The surface this nanobody covers on thioredoxin from Erwiniaceae combines an exposed strand, parts of the surrounding helices and the protein's N-terminus. Hydrophobic and charged side chains sit there alongside open stretches of backbone.

Target sequence: MADFKTLFGYSVDYAEFVSQGSAEEIAALRRDQDKTQQADFLSPELEAQIAALKGRFTLLVAAEMWCPDCQRNLPAIRALTQRYPDAQLGILNRAQADAPFKDAFGVERVKIPFVAVLDEEFAPLGSFIERPQSVVTGGDEALQSYKRGERLAETVGEIVGIMRQNA

Starting nanobody: DVQLVESGGGLVQAGGSLRLSCAASGFPIDSSMSYWGRQAPGKGREWVSGITRGLGNTYYADSVKGRFTISRDNAKNTLYLQMNNLKPEDTALYYCARLTPGYGSRLYWGQGTQVTVSS

Every structure and binding verdict here comes from a computed prediction of the interface, not a measurement. Numbering is sequential along each chain rather than by an antibody scheme. Each trial makes one mutation in the baseline, the best design so far.

A quick pass on M33F, in CDR1, predicts little change in binding. Methionine rests against the target's M1, A104 and P124, and phenylalanine keeps M1 and P124 but loses A104. The binder's Y103 also trades the target's R131, Q133 and V136 for K111. The ring offers no evident advantage, so M33 stays.

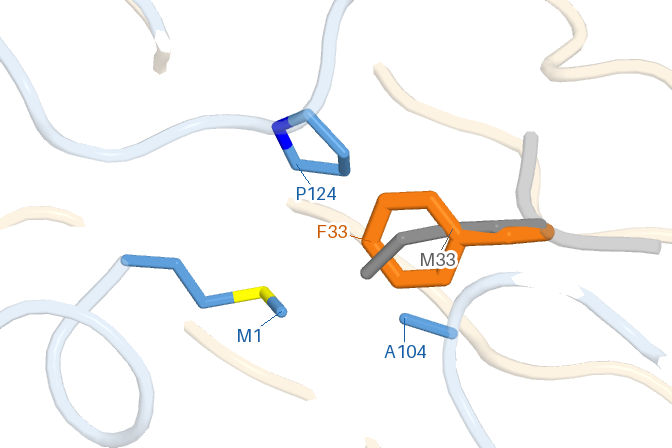
M33F beside the target's M1, A104 and P124, with the old side chain gray, the new one orange and target residues blue. Throughout, dashed lines are the polar contacts of just the one model drawn; a bond that most other predictions lack is treated as absent in the text.

With P101E in CDR3, the nanobody is expected to bind much as before. Proline lies against the target's G106, whereas glutamate only grazes the target's F105, and the binder's G102 loses its backbone hydrogen bond to that residue. These losses appear affordable, but the baseline keeps proline.

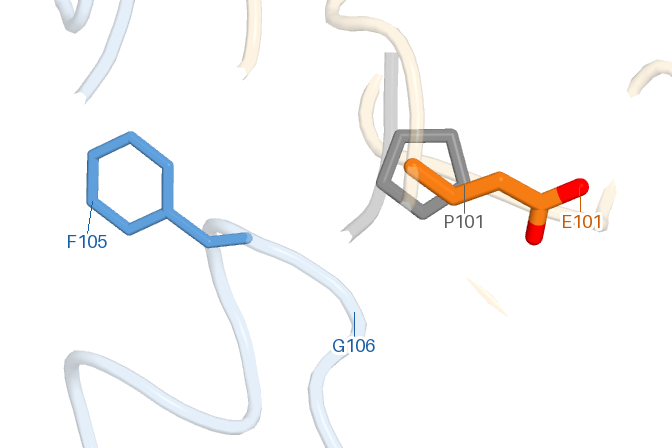
P101E with the target's F105 and G106.

Our model suggests that G54S, in CDR2, enhances recognition of the target. Glycine has no lasting contact, while serine forms a backbone hydrogen bond to the target's D103, and the neighbouring binder residue R53 gains one too. The less flexible serine may settle the loop around this aspartate. G54S joins the baseline.

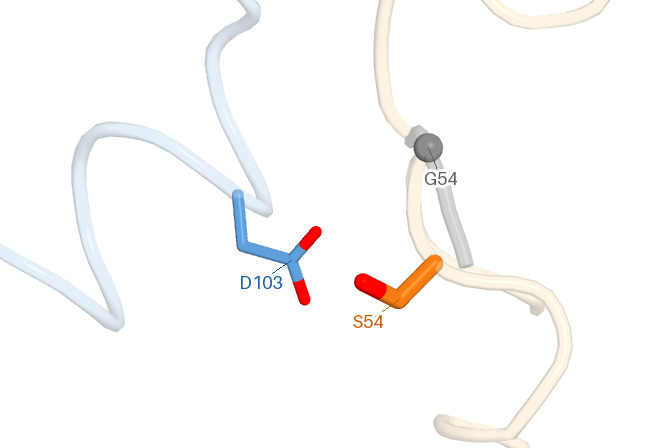
G54S by the target's D103, with the old binder laid onto the new pose.

Y59R, also in CDR2, is predicted to be binding-neutral. Tyrosine touches the target's M1 and hydrogen-bonds to D3, and arginine keeps only M1. Among other shifts, new hydrogen bonds from the binder's W47 and N57 to the target's E121 and M1, respectively, may offset the loss. Y59 stays.

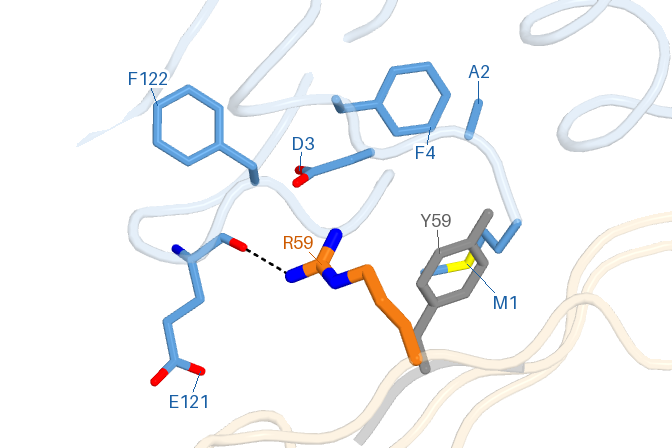
Y59R among target residues including M1, D3 and E121.

Here's my read on S105D in CDR3: probably a large loss in predicted affinity. The binder's serine nestles against the target's F105, G126 and S127, pairing backbone to backbone with S127. With aspartate, the model finds no reliable placement for the binder. A larger, charged group plausibly fits poorly so close to the strand, and serine is retained.

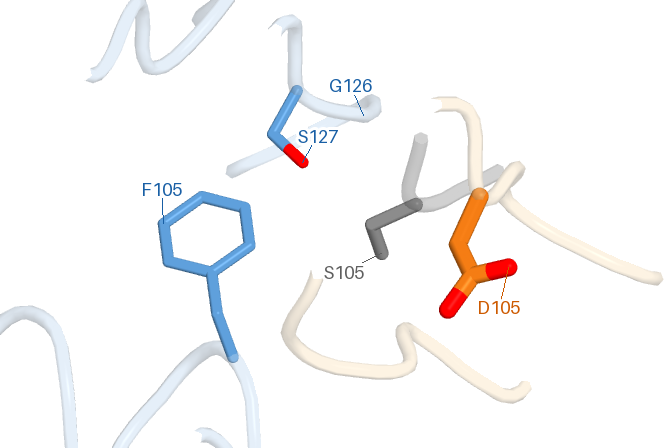
S105D laid onto the earlier design's pose, with the target's F105, G126 and S127.

The R53Y variant, in CDR2, roughly keeps its predicted affinity. Tyrosine reproduces arginine's backbone hydrogen bonds with the target's D103 and its packing against D103 and G106. This suggests that the main chain matters more here than the positive charge. The baseline is unchanged.

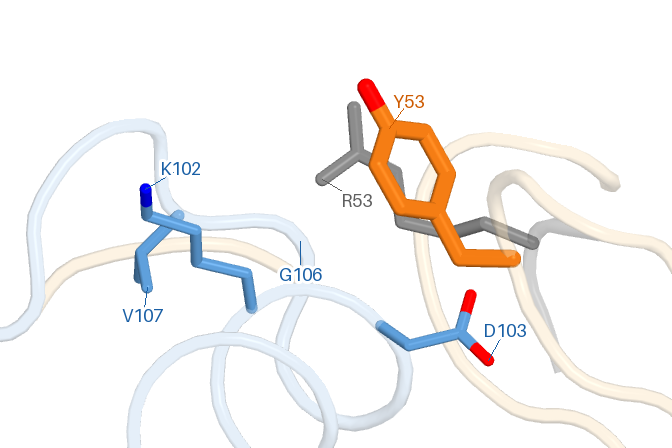
R53Y with the target's K102, D103, G106 and V107.

At a glance, L99V in CDR3 seems to hurt modelled binding badly. Leucine sits on a hydrophobic patch formed by the target's F105, P124 and L125, while the valine variant yields no trustworthy pose. Valine is shorter and branches closer to the backbone, so it may fail to reach the patch. L99 stays.

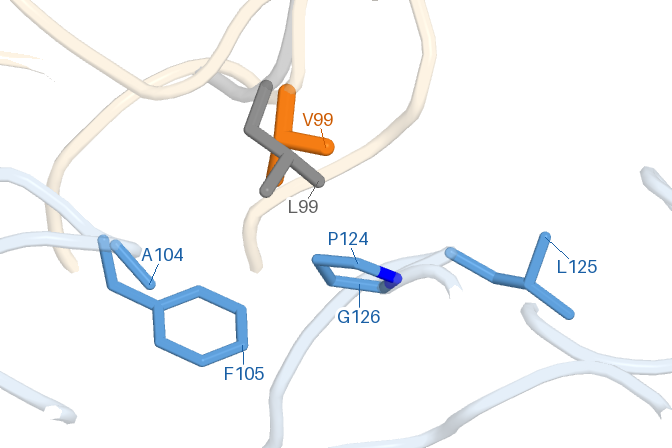
L99V at the target surface around F105, P124 and L125.

Once P101Y is made in CDR3, the nanobody is predicted to bind far more loosely. Proline's contact with the target's G106 gives way to a complex too uncertain to interpret. Since glutamate is tolerated here, the bulky ring is a likelier cause than the loss of proline itself. The mutation is dropped.

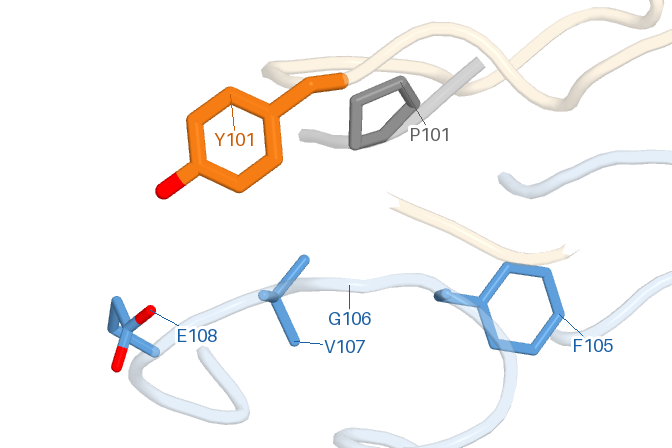
P101Y with the target's F105, G106, V107 and E108.

The model suggests that S54A hinders recognition of the target. Alanine retains this CDR2 position's backbone hydrogen bond to the target's D103, so the contacts don't explain the decline. A polar side chain may simply suit the surroundings better. Serine remains.

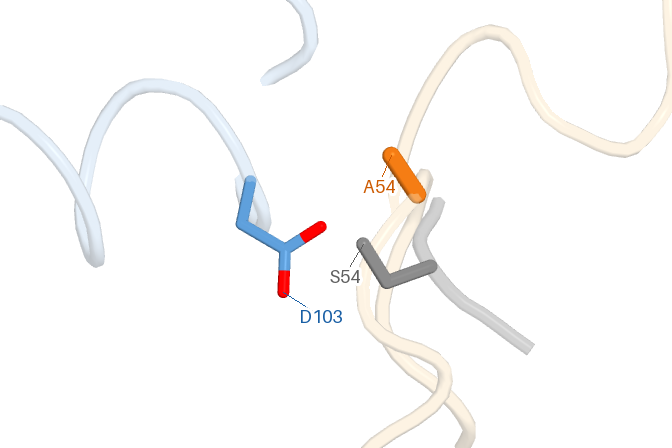
S54A beside the target's D103.

L55E, next door in CDR2, is a predicted gain for binding. Neither side chain holds a steady contact with the target. Elsewhere, the binder's framework residue W47 gains a hydrogen bond to the target's D119, and the binder's S105 stops packing against the target's S127. The benefit looks indirect, perhaps because glutamate suits a water-facing position better than leucine. L55E is carried forward alongside G54S.

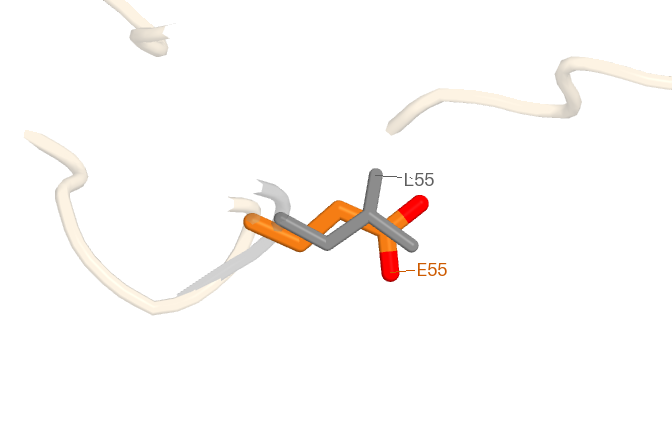
L55E, with no target residue near enough to draw.

My read on the reversion S54G is a probable loss in computed affinity. The backbone hydrogen bond to the target's D103 disappears, as do the bonds from the binder's N57 to D103 and from its W47 to the target's D119. This supports the idea that glycine leaves CDR2 too mobile, and S54 stays.

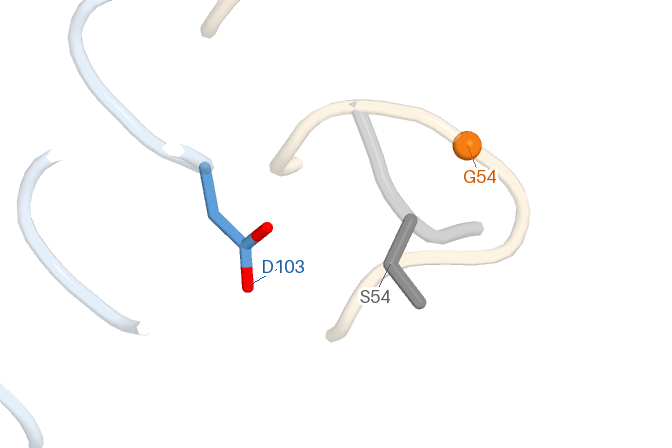
S54G beside the target's D103.

The L107M variant, in CDR3, loses a great deal of predicted affinity. Leucine packs against the target's L125, pairs with its backbone and makes a backbone hydrogen bond to the target's Q165. Methionine keeps only the packing. The binder's R106 and W47 also lose their bonds to the target's S127 and D119, and the binder's E46 comes near the like-charged target E121. Leucine's branched shape may be what aligns this segment with the strand, and the baseline keeps it.

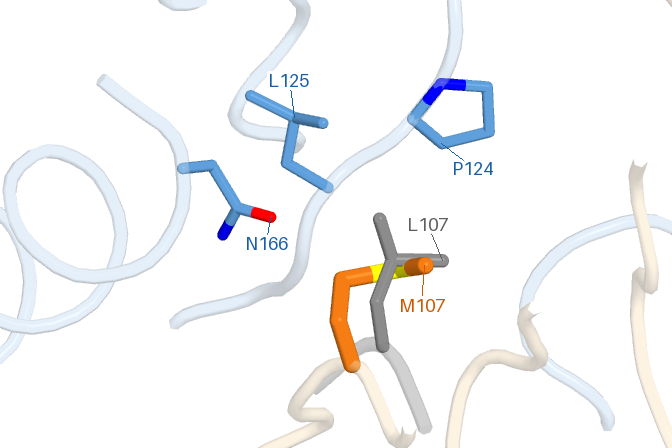
L107M with the target's P124, L125 and N166.

A quick look at T52F, in CDR2, says it helps predicted binding greatly. Threonine touches and hydrogen-bonds to the target's D103. Phenylalanine gives up that bond but spreads across the target's F4, D103 and A104, while the binder's Y59 lets go of the target's D3. Burying more nonpolar surface apparently outweighs the lost polar contacts, especially as other CDR2 residues still bond to D103. T52F enters the baseline.

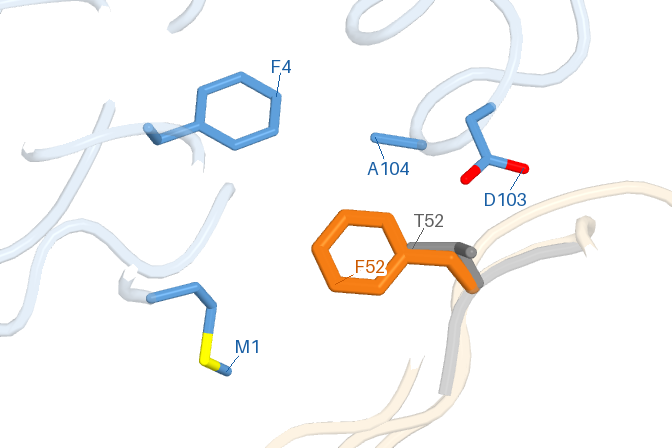
T52F with the target's M1, F4, D103 and A104.

With Y103R in CDR3, the nanobody is expected to bind about as before. The binder's tyrosine lies against the target's I129, Q133 and V136. Arginine keeps I129 and V136, hydrogen-bonds to the I129 backbone and forms a salt bridge with the target's E130, but also approaches the target's positive K111. Attraction and repulsion may roughly cancel, and Y103 stays.

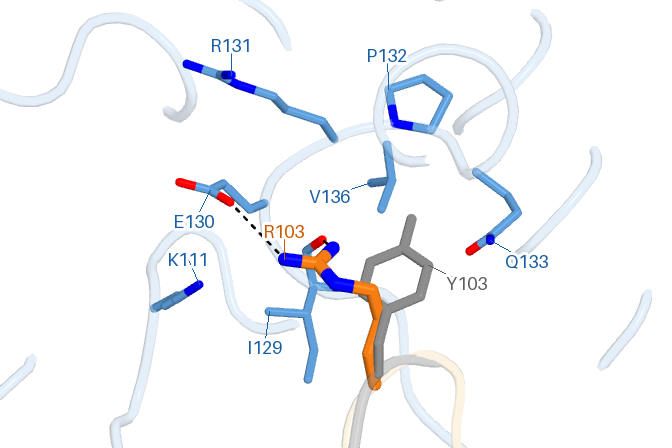
Y103R among target residues including K111, I129, E130, Q133 and V136.

Our model suggests that S54T has little effect on recognition. In this baseline, serine bonds to the target's D103 through both backbone and side chain. Threonine, which also carries a hydroxyl, does the same, and its extra methyl brings no apparent benefit. Serine is kept.

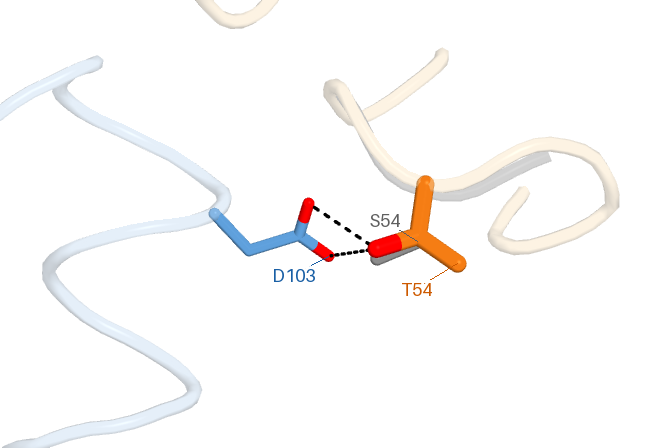
S54T beside the target's D103.

S54K is computed to be about binding-neutral. Lysine keeps the backbone hydrogen bond to the target's D103 and loses the side-chain one, so the hydroxyl looks dispensable. Polarity may be what separates the tolerated residues from glycine and alanine, although the trials of those two use earlier baselines. S54 stays.

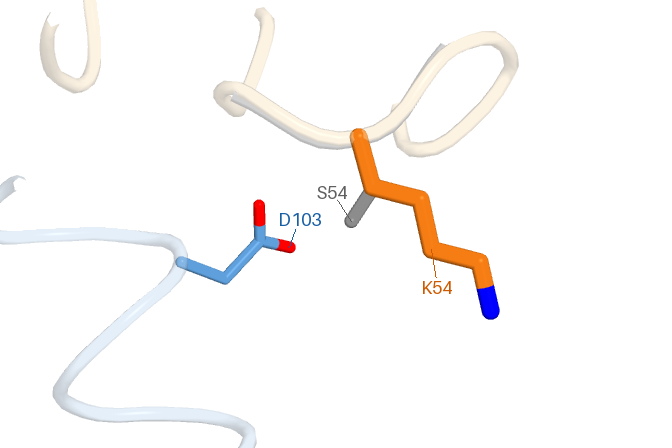
S54K beside the target's D103.

The best design overall carries G54S, L55E and T52F. It is predicted to bind far better than the starting nanobody, and its interface is modelled with confidence.

Final sequence: DVQLVESGGGLVQAGGSLRLSCAASGFPIDSSMSYWGRQAPGKGREWVSGIFRSEGNTYYADSVKGRFTISRDNAKNTLYLQMNNLKPEDTALYYCARLTPGYGSRLYWGQGTQVTVSS

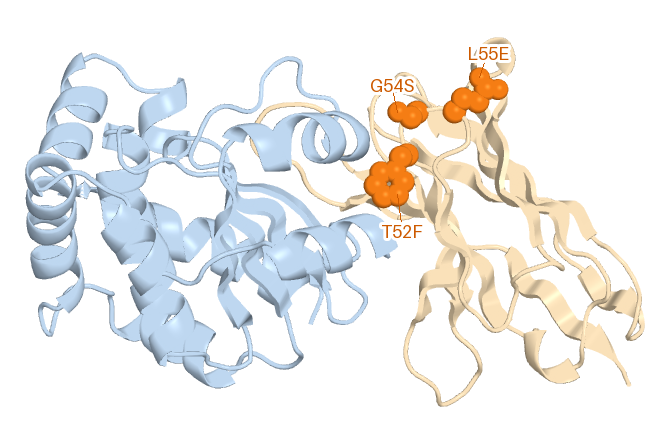
The final complex, with the target pale blue, the binder pale orange and the side chains changed by T52F, G54S and L55E as orange spheres.

The predictions favor a binder whose CDR3 fits closely along the target's strand from L125 to S127. That means leucine at binder position 99 for the target's F105, P124 and L125, a small serine at 105, and leucine at 107, with the last two pairing with the strand's backbone. In CDR2, they favor an aromatic ring at 52 reaching the target's F4 and A104, hydrogen bonds from positions 53, 54 and 57 around the target's D103, a polar residue at 54, and glutamate over leucine at 55.

Binder positions 33, 53, 59 and 103 each tolerate the replacement tried, without a clear gain. The predictions argue against glycine or alanine at 54, and most strongly against disturbing CDR3 with valine at 99, tyrosine at 101, aspartate at 105 or methionine at 107.